# Designing a nanobody against a Leptospira interrogans leucine rich repeat protein

Target sequence: MKDYSVILSSLSIMKIQYTALNRNRSMFFGFRRHVRIFLTIVFGLFSVQLQANDGYETFTNLKEALEHASSFSSSNVRILDLSRQKFAVFPKEIWELKKLVILNVNTNQLDALPEKIGRLKGLQMLDLSHNRLTTLPSEIGQLHNLTELYLQYNRIKTLPEEIARLQNLRKLTLYENPIPPQELDKIRKLLPNCEIRF

Starting nanobody, numbered sequentially along the chain: QVQLQESGGGLVQAGGSLRLSCAASGSTDSIDLMGWYRQAPGKEREFVATIIDEDHIHYADSVKGRFTISRDNAKNTVYLQMNSLKPEDTAVYYCAVGIRGPFGFPPEPSYWGQGTQVTVSS

In silico complex, binder last:
Amino acid sequence: MKDYSVILSSLSIMKIQYTALNRNRSMFFGFRRHVRIFLTIVFGLFSVQLQANDGYETFTNLKEALEHASSFSSSNVRILDLSRQKFAVFPKEIWELKKLVILNVNTNQLDALPEKIGRLKGLQMLDLSHNRLTTLPSEIGQLHNLTELYLQYNRIKTLPEEIARLQNLRKLTLYENPIPPQELDKIRKLLPNCEIRF
Amino acid sequence: QVQLQESGGGLVQAGGSLRLSCAASGSTDSIDLMGWYRQAPGKEREFVATIIDEDHIHYADSVKGRFTISRDNAKNTVYLQMNSLKPEDTAVYYCAVGIRGPFGFPPEPSYWGQGTQVTVSS
Repeated sequence: MKDYSVILSSLSIMKIQYTALNRNRSMFFGFRRHVRIFLTIVFGLFSVQLQANDGYETFTNLKEALEHASSFSSSNVRILDLSRQKFAVFPKEIWELKKLVILNVNTNQLDALPEKIGRLKGLQMLDLSHNRLTTLPSEIGQLHNLTELYLQYNRIKTLPEEIARLQNLRKLTLYENPIPPQELDKIRKLLPNCEIRF
Repeated sequence: QVQLQESGGGLVQAGGSLRLSCAASGSTDSIDLMGWYRQAPGKEREFVATIIDEDHIHYADSVKGRFTISRDNAKNTVYLQMNSLKPEDTAVYYCAVGIRGPFGFPPEPSYWGQGTQVTVSS
């Protein structure tokens, strides 16, 4: 899958698009600017090889992501960052990106997560924080690969019981939501092995 | 890499008002979330208010309706207007900022100010 981690020792001074890649996204995605620039300058041909071998580019524009996903059969869009786009509703085209591993839609104006989220079976990390969500659809339970779910700073009062189906969920952030104490207790029982931040 | 300087604390009688300011300097381009936390003697630090922009403002229940957070992005400064102060508001108030992560993860406080004392006498 990759392993470029050793060259990245200077990551603290560059924006890293591959940081999560080489240690779960941290070495490649969100490249610190200087590390990406350094790799391009020193290894011009190497940057082409990295794209061909890794596929862990962070896309921040939905149109570009869709064009990339439709070009050749081996082209994958795995990371999509649509934060701070002022979305009130999910763009319908997101559901075409079935290879997504990371979806970030934080800091929008979303008041609902559509049931179609259950189509994105490959998701490992989903950031819905700083929106206007009041709950989640039961289809969230279909995201069996999900390991991290960020829901802080929403309007959530309850979560569906299907959250218990997220057997790989290790981190759930819920602080700054109007969740009653009984619901917090229920969520803890549904996810006994998950680190939950209230 | 980011430095935070709070000001505006002090002693005030119950029912009074104070305005806290916090200026950020240094590597400020990626500051996303700005906020205020407080710590009373013998207690854990607690959330007071945060702001990303005018559409993403949050308050602790204990301060809603009395405190107003705002920011001036040109000055990289966050403000906390505290009205109708109560003795229970006595605490050290900390400015905090969150940095937008490389994957767009939610901004969590990454840098903290030194704190400014607010004392509300009865």

All structures and binding outcomes here are computed predictions, not measurements.

## CDR3 and the target's strands

Q: What do F103Y and P107R do to the starting binder?

A: The variant ranks better and becomes the running best. Both mutations lie in CDR3. F103 rests against target I79, while Y103 also reaches target I102 and hydrogen bonds through its backbone to target N104. Binder F105 additionally meets target L126. Position 107 has no lasting contact before or after, so the tyrosine is the likelier contributor, though it is not tested alone.

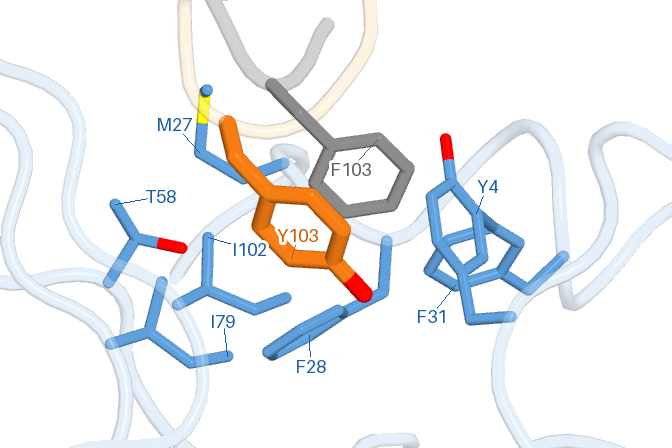
F103Y beside target I79 and I102, with the old side chain gray, the new one orange and target residues blue. Dashes in these pictures mark polar contacts in a single prediction; the discussion ignores those that don't recur across predictions.

Q: How does the binder fare with Y103A and E108D?

A: It comes out behind in the prediction. A103 keeps the backbone bond to target N104 but loses the ring's contacts with target I79 and I102. The shorter D108 retains the salt bridge to target R197 and hydrogen bonds to target Y175 instead of lying against it. Uncovering the two isoleucines is a plausible cost, although either mutation could contribute.

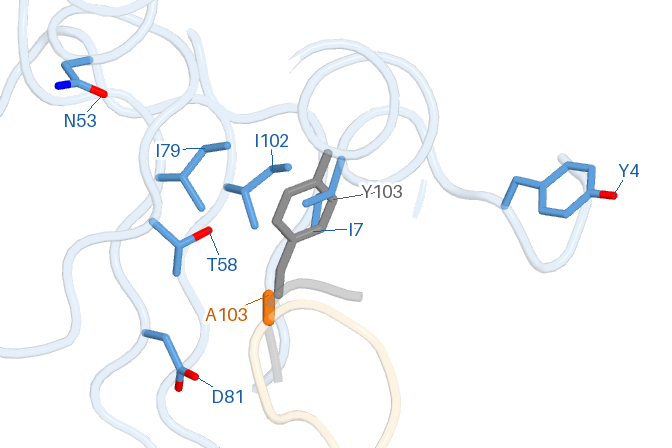
Y103A near target I79, D81 and I102.

Q: What happens with D55E in CDR2 plus Y103S and F105I in CDR3?

A: Predicted binding is far weaker, and the model cannot place the binder reliably. In the running best, D55 hydrogen bonds to target Q109, and F105 lies across target I102, N104, M125, L126, D127 and Y150. Losing both aromatic rings probably leaves this patch poorly filled, but the three effects cannot be separated.

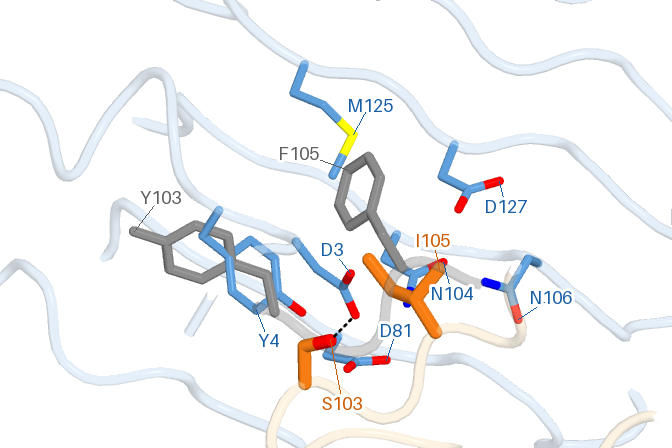
F105I and Y103S near target N104, M125 and D127.

Q: What is the effect of R100Y alone?

A: The variant ranks far worse, and the binder shifts on the target. R100, in CDR3, forms a salt bridge with target D81 and a hydrogen bond with target S83, despite the nearby positive charge of target R84. Y100 only grazes target D81, S83 and N104. A rigid, neutral ring seems a poor substitute for a long, flexible polar side chain here.

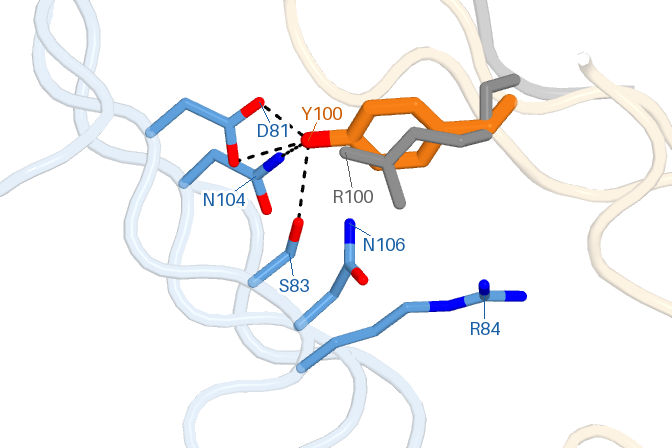
R100Y among target D81, S83, R84 and N104.

Q: How does CDR3 respond to Y103W, G104Y and F105Y?

A: By the model, the variant is much less likely to bind, and no dependable complex emerges. G104 normally brings its backbone close enough to hydrogen bond with target N104 and N106. A tyrosine there could obstruct that approach, and both neighbors grow too. Crowding is a reasonable inference, without any one mutation being singled out.

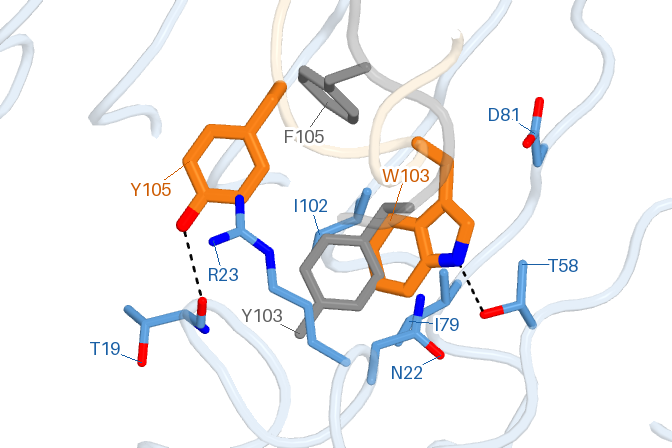
Y103W and F105Y near target I79, D81 and I102.

## The target's loops and their neighboring strands

Q: Where do L33V in CDR1 and D53F in CDR2 leave the design?

A: They leave it far behind in the prediction, with its placement uncertain. Binder L33 leans on target Y153, whereas binder D53 only brushes target T107. Valine may be too short to reach the tyrosine, or phenylalanine too bulky and nonpolar for its surroundings. These sparse contacts do not explain so large a drop.

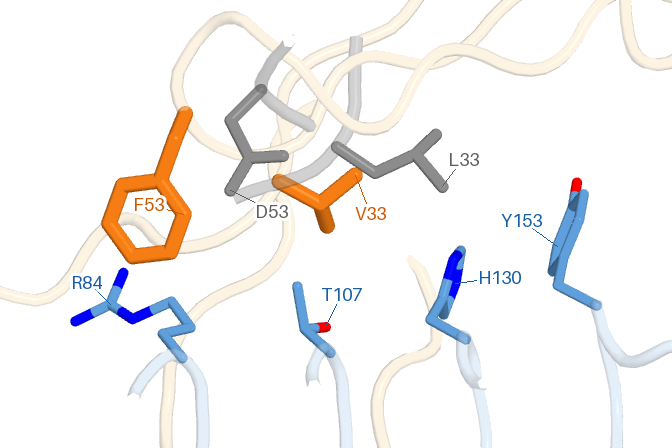
D53F and L33V near target R84, T107, H130 and Y153.

Q: What follows from Y103F, G104S and R107P, all in CDR3?

A: The variant ranks worse. It amounts to the starting design plus G104S, and it sits differently on the target. F103 moves from target I79 and I102 to target F43, while binder F105 loses target I102, N104 and M125. S104 hydrogen bonds to target S83 and keeps the backbone bond to target N106, but not to target N104. Binder P107 now meets target H130. The new contacts apparently do not repay the lost fit against the strands.

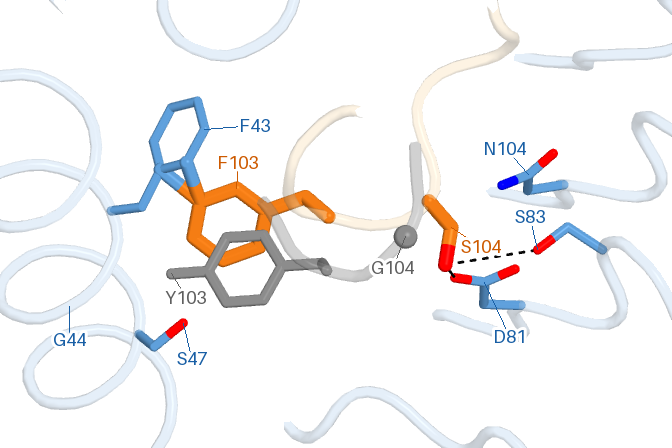
Y103F and G104S near target F43, S83 and N104, with the old binder laid onto the new pose.

Q: And if Y103F and G104S come with D29S in CDR1?

A: Predicted binding is much weaker, with no trustworthy arrangement of the two proteins. Binder D29 has no stable target contact to lose. Suspicion therefore falls on the CDR3 pair, which removes the hydroxyl at 103 and adds a side chain where G104 closely approaches target N104 and N106.

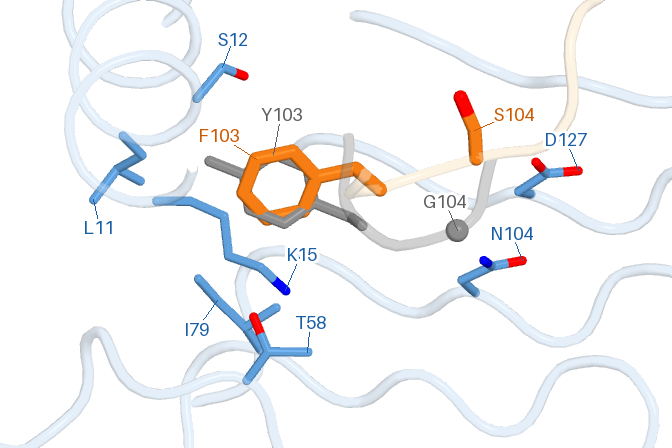
Y103F and G104S near target I79, N104 and D127.

Q: What comes of pairing R100K with G104S?

A: The pair is predicted to be very harmful, and the binder finds no convincing position. Lysine keeps the positive charge but lacks the flat, branched group with which R100 engages target D81 and S83. However, every variant carrying G104S so far falls behind, so the lysine cannot be judged separately.

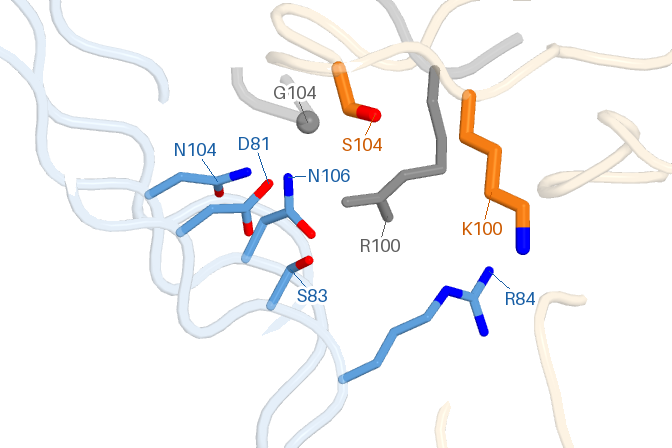
G104S and R100K near target D81, S83, N104 and N106.

Q: How does H58F, in CDR2, compare with the running best?

A: It ranks worse. Either ring sits against target Y153, but binder L33 loses its contact with that tyrosine, and binder F105 loses target L126. The smaller, more polar histidine may let the surrounding interface settle better.

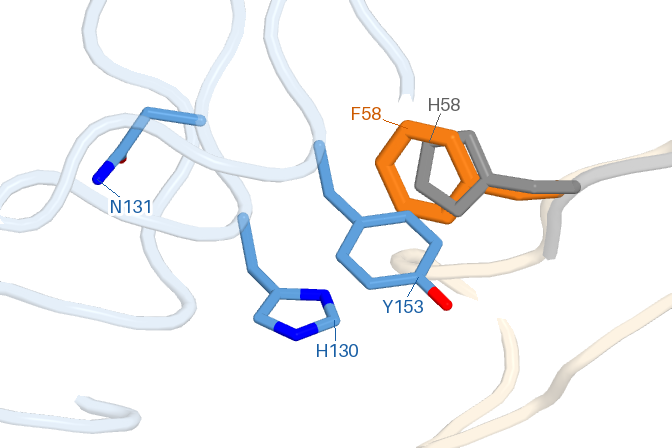
H58F beside target H130, N131 and Y153.

Q: What does the model make of H56R in CDR2 with P102S in CDR3?

A: It finds the variant far less likely to bind and gives no reliable docked structure. Binder H56 nestles against target T107, N108 and H130 and hydrogen bonds to the backbone of the latter two. Arginine may not reproduce that compact fit. Binder P102 has no persistent target contact, but replacing it could loosen CDR3.

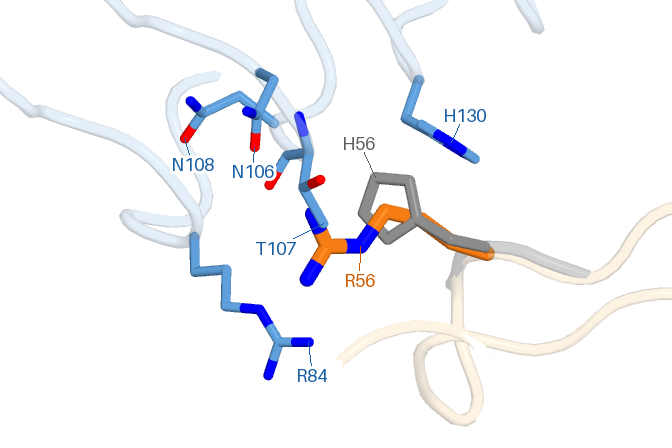
H56R near target T107, N108 and H130, with the variant laid onto the earlier design's pose.

Q: What about H56Y together with R100Y?

A: This variant also ranks far worse, and its binding geometry is unresolved. Tyrosine lacks the ring nitrogens that H56 can offer to the target backbone at N108 and H130. Yet R100Y is already very harmful alone in the prediction, so this variant says little about position 56.

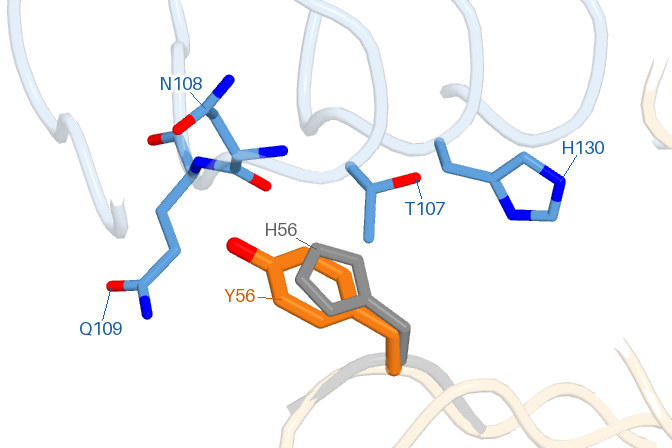
H56Y near target T107, N108 and H130, with the variant laid onto the earlier design's pose.

Q: What does P106M do in CDR3?

A: It is predicted to be helpful and joins the running best. Binder P106 simply rests against target D127. M106 hydrogen bonds to that residue through its backbone, and its side chain reaches target H130. Unlike proline, methionine has a backbone NH to donate, which plausibly explains the gain. It comes even though binder L33 loses contact with target Y153, and binder E108 with target Y175.

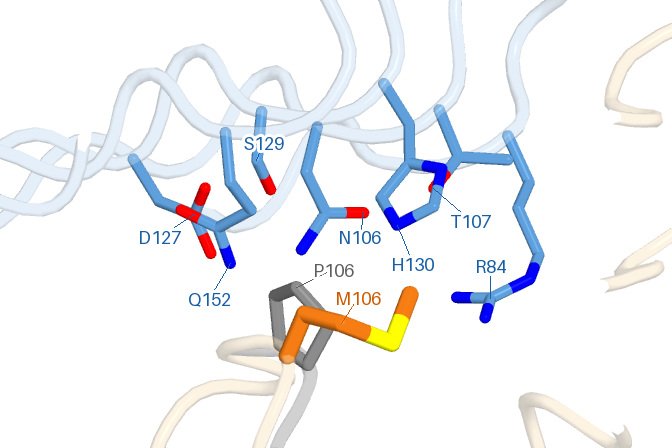
P106M among target D127, S129, H130 and Q152.

Q: How do D29S, I52Y and G98A, one in each CDR, perform together?

A: They come out ahead in the prediction, and all three are carried forward. Binder I52 touches target T107 and H130, whereas Y52 lies against target T107 and R84, where an aromatic ring suits the flat, charged end of arginine. Binder L33 and T50 pick up target Y153. Binder R100 now rests against target R84 and gives up its salt bridge to target D81, so that bridge appears dispensable here. Binder H56 loses its bond to the backbone of target H130.

Positions 29 and 98 make no lasting target contact. That points toward Y52, but indirect effects from the other two remain possible.

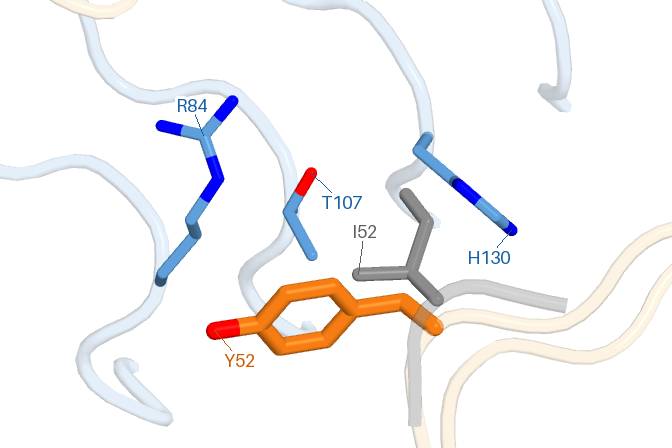
I52Y beside target R84, T107 and H130.

Q: What happens when M106P returns proline to this background?

A: Predicted binding becomes far weaker. In the running best, M106 bonds through its backbone to target D127 and spreads across target S129, H130, Q152 and Y153. Proline touches only target N106, and binder L33 and F105 lose target Y153 and L126, respectively. Methionine is thus favored over proline in both backgrounds, probably for its reach and its backbone NH.

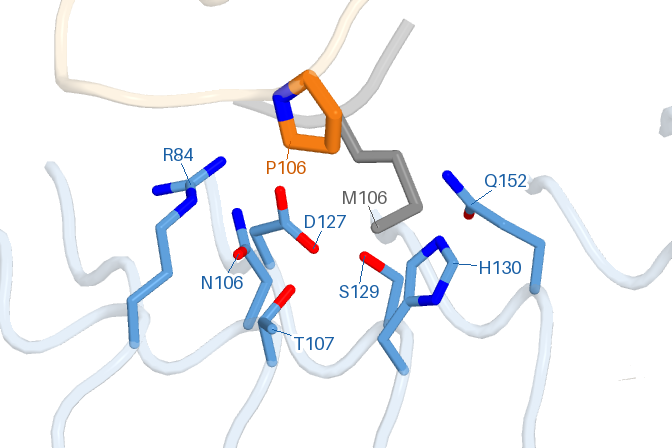
M106P near target N106, D127, H130 and Q152.

Q: How does T50W, in CDR2, affect the ranking?

A: The variant ranks worse. Binder T50 already touches target Y153, and W50 adds a hydrogen bond to it. Binder D55 also gains a salt bridge to target K86. However, binder L33, H56 and M106 lose their packing with target Y153, H130 and Q152, respectively. The large ring seems to displace its neighbors, costing more than the new bonds return.

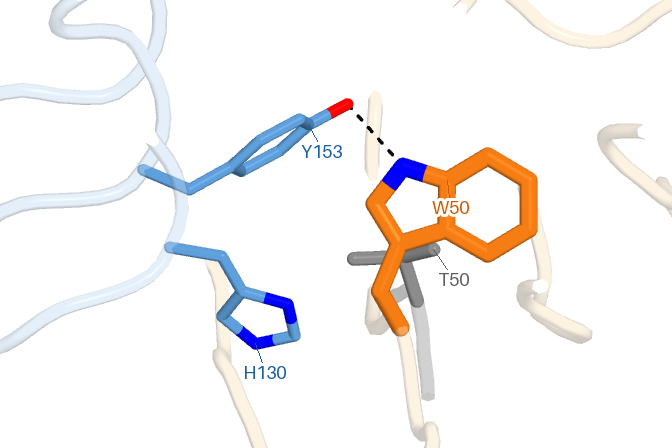
T50W beside target H130 and Y153.

Q: What results from D55Y in CDR2 with Y103N and F105Y in CDR3?

A: The model rates binding much less likely and cannot settle on a complex. Binder D55 now makes only glancing contact with target Q109. Asparagine at 103 removes the ring covering target I79 and I102, and tyrosine at 105 adds a hydroxyl near target M125 and L126. Both CDR3 mutations could disturb nonpolar packing, although neither is isolated.

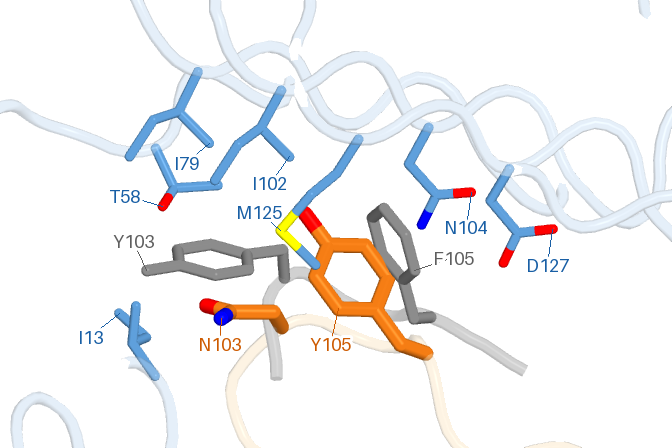
F105Y and Y103N near target I79, I102 and M125, with the variant laid onto the earlier design's pose.

## The whole interface

The best design overall carries D29S, I52Y, G98A, F103Y, P106M and P107R. It ranks far better than the start, and its predicted interface is confident.

Final nanobody: QVQLQESGGGLVQAGGSLRLSCAASGSTSSIDLMGWYRQAPGKEREFVATIYDEDHIHYADSVKGRFTISRDNAKNTVYLQMNSLKPEDTAVYYCAVAIRGPYGFMREPSYWGQGTQVTVSS

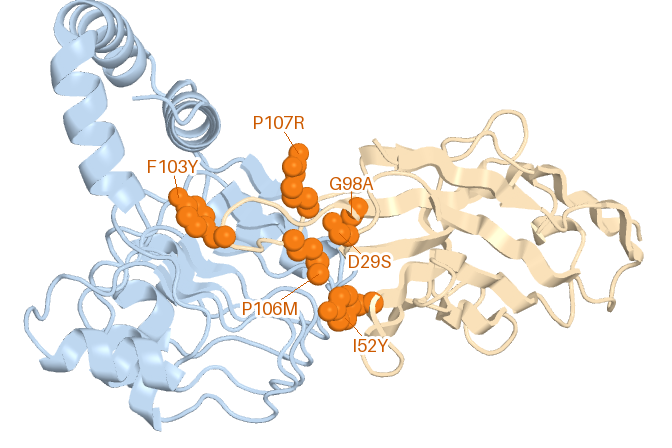
The final complex, with the target pale blue, the binder pale orange and side chains that differ from the start shown as orange spheres.

The predictions favor an interface built around binder positions 103 to 106. They prefer tyrosine at 103 over target I79 and I102, glycine at 104 with its backbone bonded to target R84, N104 and N106, and phenylalanine at 105 on the patch around target M125 and Y150. At 106 they prefer flexible methionine, which bonds through its backbone to target D127 and extends toward target H130 and Y153. Evidence for 103 to 105 comes only from combined mutations.

Around this core, the favored design surrounds target R84 with binder D32, which forms a salt bridge, and binder Y52 and R100. Binder H56 fits the target loops at T107 and H130, and acidic binder E108 pairs with target R197. Target Y153 is enclosed by binder L33, T50, H58 and framework F47, where added bulk at 50 or 58 ranks worse.

The predictions argue most clearly against proline at binder position 106, tyrosine at 100, tryptophan at 50 and phenylalanine at 58, each tested alone. They also discourage adding a side chain at 104 or replacing the rings at 103 and 105 with smaller groups.